The starting design is a 66-residue helical minibinder directed at a TlpA family protein disulfide reductase from Actinomycetota.

Target sequence: MISRRHLGPLAAGALLTALSACSNGGSTTSRAEGDSVVEEYPQAERQQFPGVAGATIQQGYVDSDDFPGQILVINVWGSWCVPCREEAPALSRLSAELENEPVQFIGVDIRDNDESALAFEREYGITYPSISSRESGEAMLALGRIIPSRAVPATVVVDPSGRVAARVIGATTYFTLSALIKPLLAEAS

Starting design: SYDIEEIKKRLNPDQRERFERNLDAIRRAARQGDGTLDEMIEFYLEGLLDPEEYERIMAPLRRAAQ

All structures and binding outcomes here are computed, and none has experimental support.

The binder's second and third helices lie against a helical stretch of the target and its neighbouring loops. On helix 2, R18 forms salt bridges with target E135 and E138 and hydrogen-bonds to the R134 backbone, while N22 bonds to E138, I26 rests on L141 and Q32 reaches R145. On helix 3, F43 and Y44 supply aromatic surface, E42 and E46 pair with target R150, and G47 makes backbone hydrogen bonds with target S136 and G137. Beyond them, P51 sits against target R111 and D112. This design is the first baseline, and each trial applies swaps to the best binder so far.

## Trial 1

Here Q32E is examined, and predicted binding is diminished by it. The glutamine's hydrogen bond and packing with target R145 give way to a salt bridge. The charges match, but elsewhere binder R18 loses its bond to the R134 backbone and E46 its pairing with R150, which may outweigh the gain. The swap is not kept.

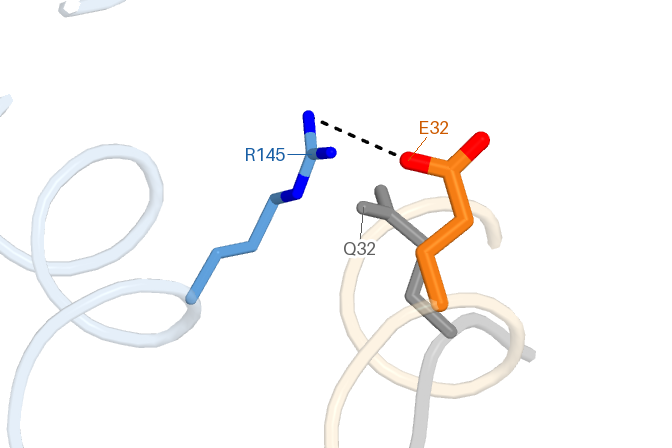
Q32E beside target R145, with the old side chain in gray, the new one in orange and target residues in blue. The close-ups each come from a single predicted structure, whose polar contacts are dashed; only those that persist from model to model count as bonds in the text.

## Trial 2

The predicted effect of R18E is that binding gets weaker. The arginine's links to target R134, E135 and E138 vanish, and the glutamate finds no lasting partner, plausibly repelled by the two acids. The binder shifts and its R28 pairs with E138 instead. R18 stays.

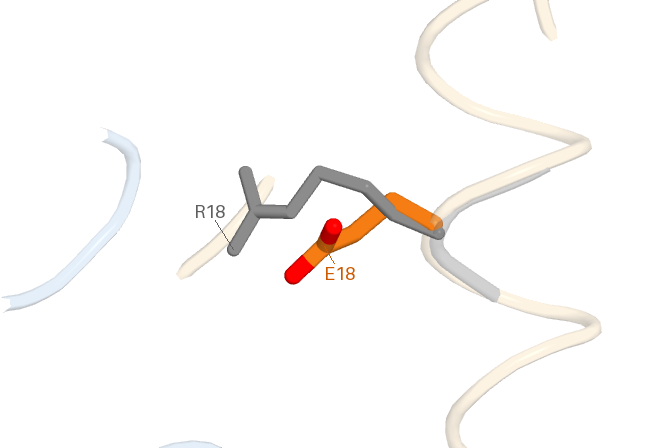
R18E, with the old binder laid onto the new pose and no target residue near enough to draw.

## Trial 3

The F43Q+E46A+G47H+L48V variant, set against the baseline, is predicted to bind about equally. Q43 only brushes the target, A46 touches target R150 without a salt bridge, and H47 leans on target M140 in place of the glycine's backbone bonds. V48 stays marginal. The binder shifts, R18 loses its salt bridges and R21 pairs with target E135. New contacts seem to offset the old, and the baseline stands.

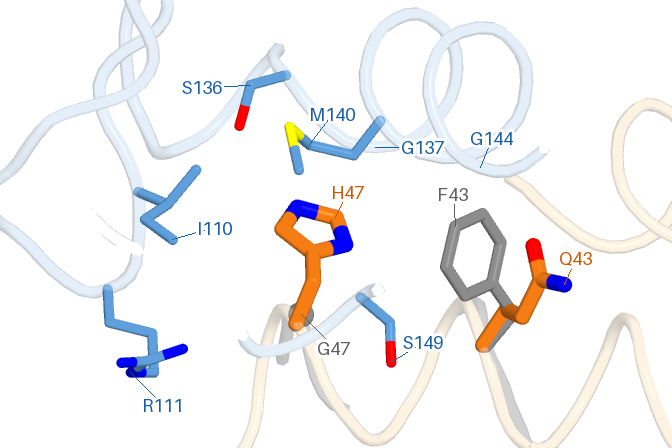
G47H and F43Q near target S136, G137, M140 and S149, with the old binder laid onto the new pose.

## Trial 4

Predicted affinity following R18H+A25M+E46G+L48I turns out much lower, with no reliable bound arrangement. The swaps remove the charges facing target E135, E138 and R150, and glycine tends to destabilize a helix. No single swap can be blamed, and none is kept.

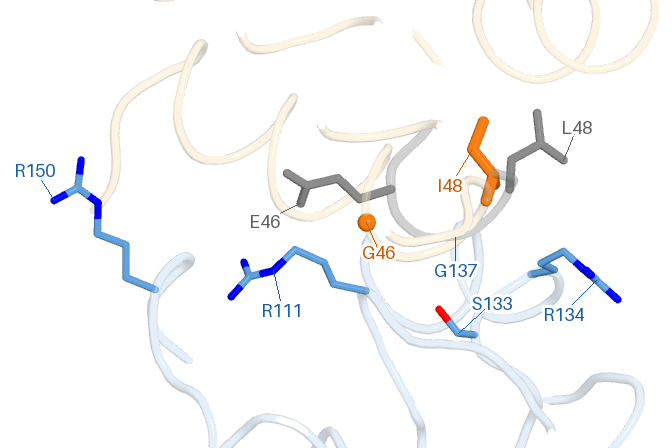
E46G and L48I near target R111, S133, R134 and R150.

## Trial 5

The R18L+A25L+E46R+L48F variant is expected to bind far less strongly and cannot be placed with confidence. Leucine cannot replace the salt bridges of R18, and R46 brings a positive charge toward target R111 and R150. Either could contribute, as could the added bulk at 25 and 48. The set is discarded.

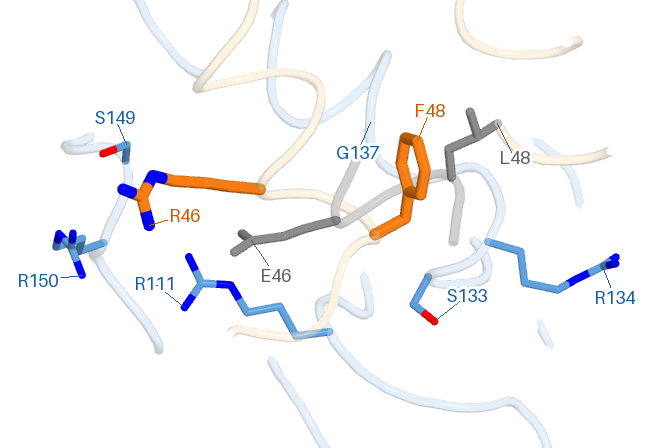
E46R and L48F near target R111, R134 and R150.

## Trial 6

For Q32L+M40G+E42K+L48K, predicted binding moves sharply downward, and the binder's position becomes uncertain. L32 cannot hydrogen-bond to target R145, K42 reverses a charge that paired with target R150, and G40 may loosen helix 3. Their separate effects are unknown, and the baseline is unchanged.

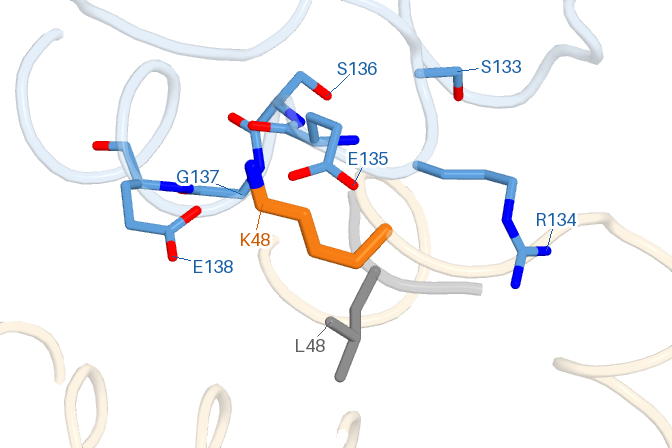
L48K near target S133 through E138, with the variant laid onto the earlier pose.

## Trial 7

Here E46Y is examined, and predicted binding is greatly diminished, with no dependable pose. The glutamate lay against target R111 and paired with R150. Since alanine was tolerated among the swaps of trial 3, the ring's bulk may matter as well as the lost charge. E46 stays.

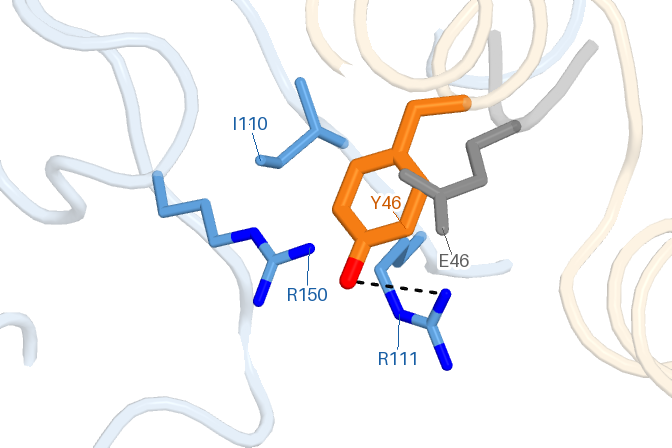
E46Y near target I110, R111 and R150.

## Trial 8

The computed effect of F43Y+Y44D+E46L+E53V is that binding gets much weaker. No trustworthy complex emerges. D44 replaces a ring that covered target G137, E138 and L141 with an acid that could repel E138, while L46 cannot pair with target R150. These are possible causes only, and all four swaps are dropped.

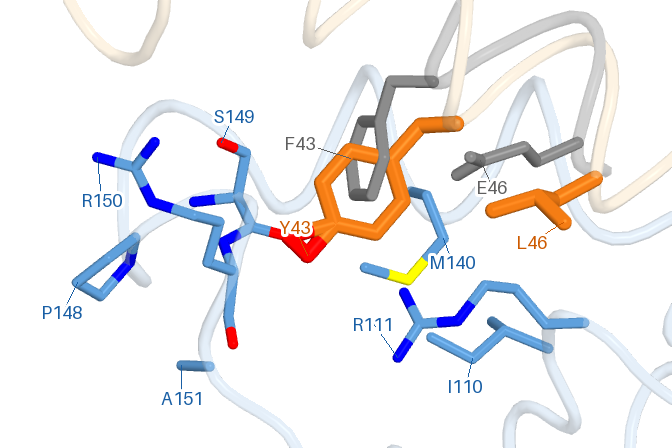
F43Y and E46L near target R111, M140, S149 and R150.

## Trial 9

The R18Y variant, set against the baseline, is a weaker predicted binder. Tyrosine touches and hydrogen-bonds to target E135, but the arginine's salt bridges and its bond to the R134 backbone are gone. Extra packing by binder M40 and F43 apparently does not compensate. A positive charge seems to suit this site better, and R18 stays.

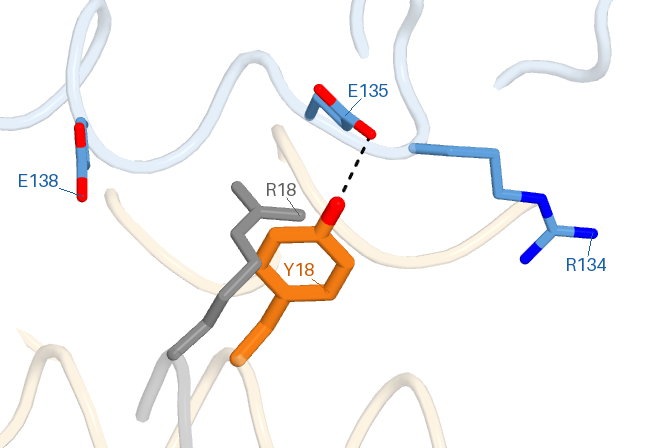
R18Y near target R134, E135 and E138.

## Trial 10

Predicted affinity following A29L+Q32M+E46Y+E53Y turns out far lower, and the binding pose is unresolved. The set contains E46Y, which had this effect alone, so it says little about the other swaps except that they do not rescue it. None is carried forward.

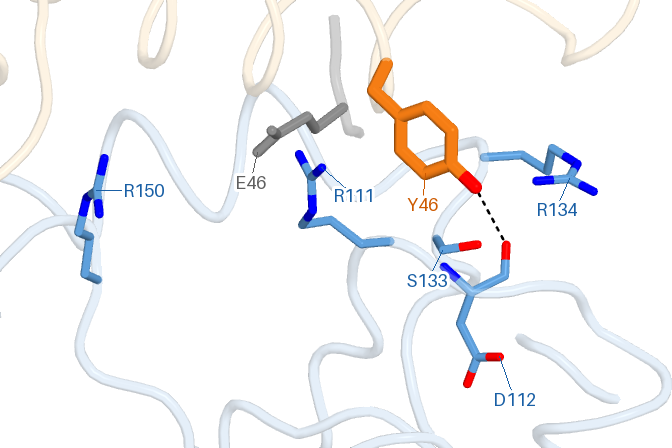
E46Y near target R111, D112, R134 and R150.

## Trial 11

The D50K variant is predicted to bind far less strongly, with no credible placement on the target. This loop aspartate only grazes target D112 and R134, so lost contacts hardly explain the size of the drop. Repulsion between lysine and R134 is one possibility. D50 stays.

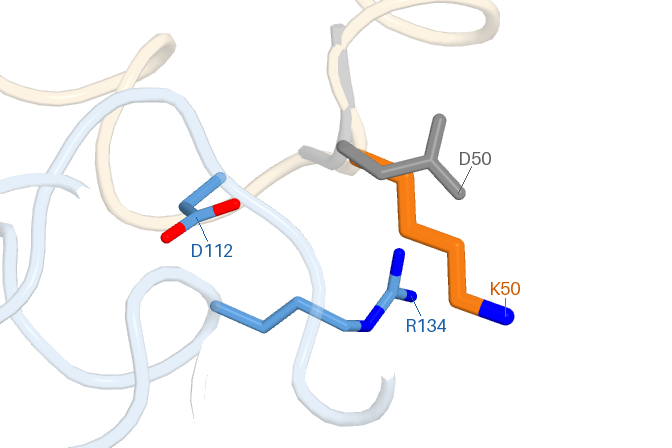
D50K near target D112 and R134, with the variant laid onto the earlier pose.

## Trial 12

For N12S+D14E+Q32E+Y44F, predicted binding moves upward. Positions 12 and 14 have no lasting target contact before or after. E32 forms a salt bridge with target R145, as it did when unfavorable alone. F44 keeps the tyrosine's packing against target G137, E138 and L141 without its hydrogen bond to E138, and binder R18 gains a bond to the E135 backbone. This trial cannot apportion credit, but all four swaps enter the new baseline.

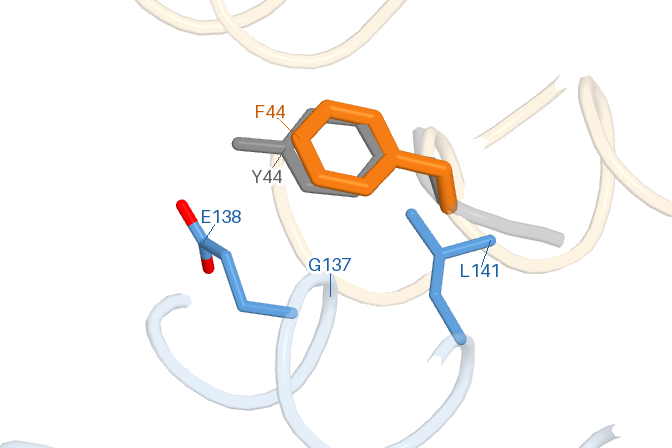
Y44F against target G137, E138 and L141.

## Trial 13

Here the reversal F44Y is examined, and predicted binding is diminished by it. The hydroxyl restores the hydrogen bond to target E138, while R18 loses its bond to the E135 backbone. This isolates phenylalanine as a contributor to the previous gain. The site may favor a nonpolar ring because burying a hydroxyl costs more than its bond returns. F44 stays.

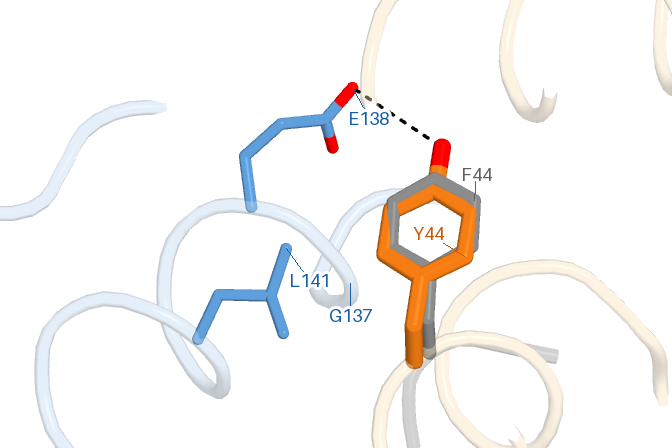
F44Y against target G137, E138 and L141.

## Trial 14

The predicted effect of M40Q is that binding gets much stronger. Methionine lightly touched target L141 and S149, and glutamine only skims S149. Binder N22 gains packing with L141, while E42 loses its salt bridge to R150 and R18 its bond to the E135 backbone. These contacts do not explain so large a gain, though a polar residue may suit the rim of the interface. The variant becomes the baseline.

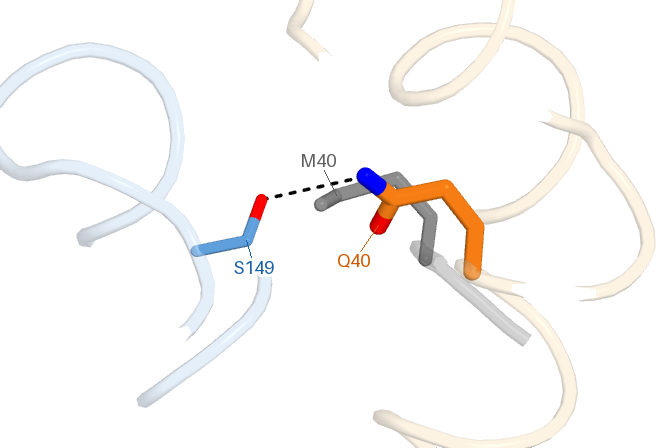
M40Q near target S149.

## Trial 15

The L48F variant, set against the baseline, is a far weaker predicted binder. Like leucine, the ring makes only slight contact with target S133 and R134. However, binder R18 loses its salt bridge to E135 and P51 its contact with D112, suggesting that the added bulk disturbs neighbouring interactions. L48 stays.

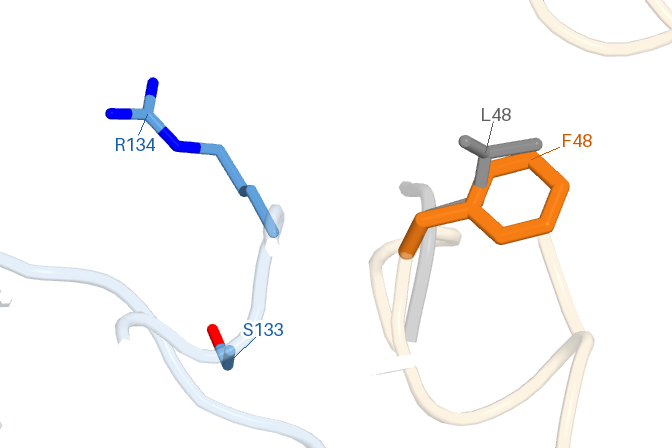
L48F near target S133 and R134.

## Trial 16

Predicted affinity following E46K turns out much lower. In this baseline E46 rests against target R111 with no salt bridge to R150, and lysine keeps that contact. The contacts therefore do not explain the drop, but a positive charge near two target arginines is a plausible cause. The swap is rejected.

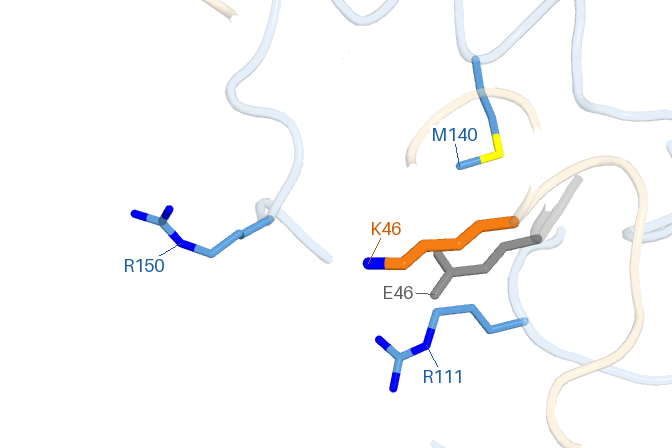
E46K near target R111, M140 and R150.

## Trial 17

The R18Q+Q40Y+G47W+A64K variant is predicted to bind less strongly. It adopts a different pose, in which W47 lies against target I110 and M140 and its backbone bonds to R111 instead of S136 and G137. Q18 bonds to the target S133 backbone but has no salt bridges, and Y40 and K64 make no lasting contact. The tryptophan may not fit the original arrangement, though its effect is not isolated. The baseline holds.

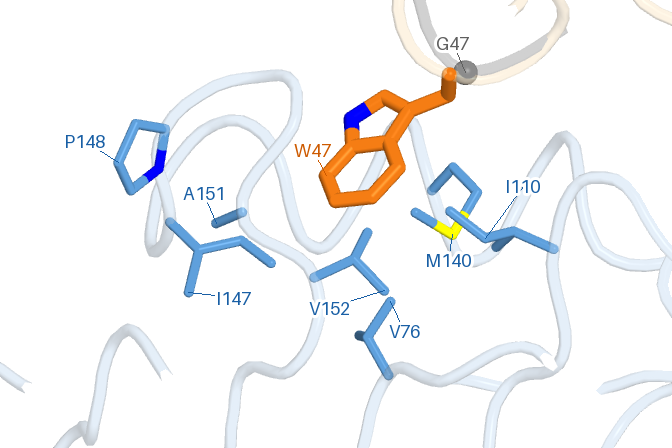
G47W near target I110, M140 and I147, with the old binder laid onto the new pose.

## Trial 18

For D34H+E42D+L49E+D50W, predicted binding moves steeply downward. H34 trades a hydrogen bond with target S149 for contact with R145, D42 pairs with R150, and E49 lies against N113 and R134. W50 rests on target R111, giving up the salt bridge that D50 makes with R134 in this baseline. The binder shifts, and N22 and F44 both leave target L141. These losses may outweigh the new contacts, and the swaps are not kept.

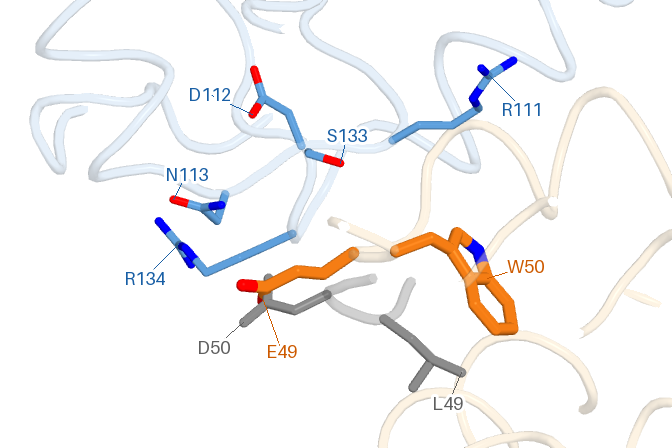
L49E and D50W near target R111, D112, N113 and R134.

## The final design

The best design is the one from trial 14, carrying N12S+D14E+Q32E+M40Q+Y44F. It is predicted to bind far better than the start, and its modelled interface is confident.

Final design: SYDIEEIKKRLSPEQRERFERNLDAIRRAAREGDGTLDEQIEFFLEGLLDPEEYERIMAPLRRAAQ

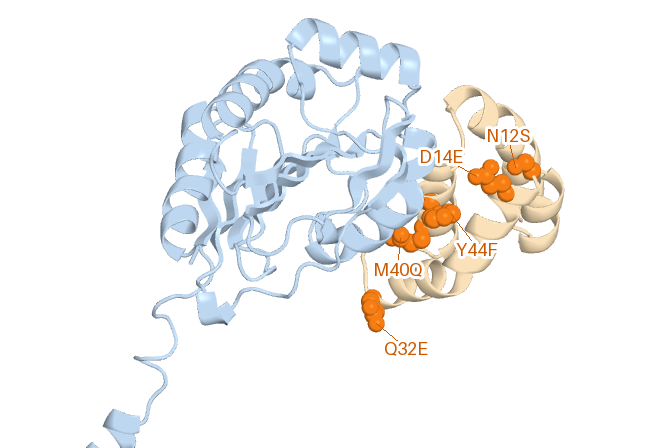
The final complex, with the target in pale blue, the binder in pale orange and side chains that differ from the start as orange spheres.

The predictions favor a binder that matches the charges around a small nonpolar patch. Arginine suits position 18, facing target E135 and E138, while acids suit 46 and 50, near target R111, R150 and R134. Phenylalanine at 44 is preferred to tyrosine and covers target L141 together with N22 and I26. Glycine at 47 lets the backbone bond to target S136 and G137. D34, F43 and P51 complete the interface, although none is tested alone. At the rim, glutamine is strongly favored over methionine at 40, for reasons the contacts leave open.

The predictions disfavor replacing R18 with an acid or a tyrosine, placing lysine at 46 or 50, and adding an aromatic ring at 46 or 48. Even lightly contacting positions can matter greatly, and an added salt bridge or hydrogen bond does not by itself improve predicted binding.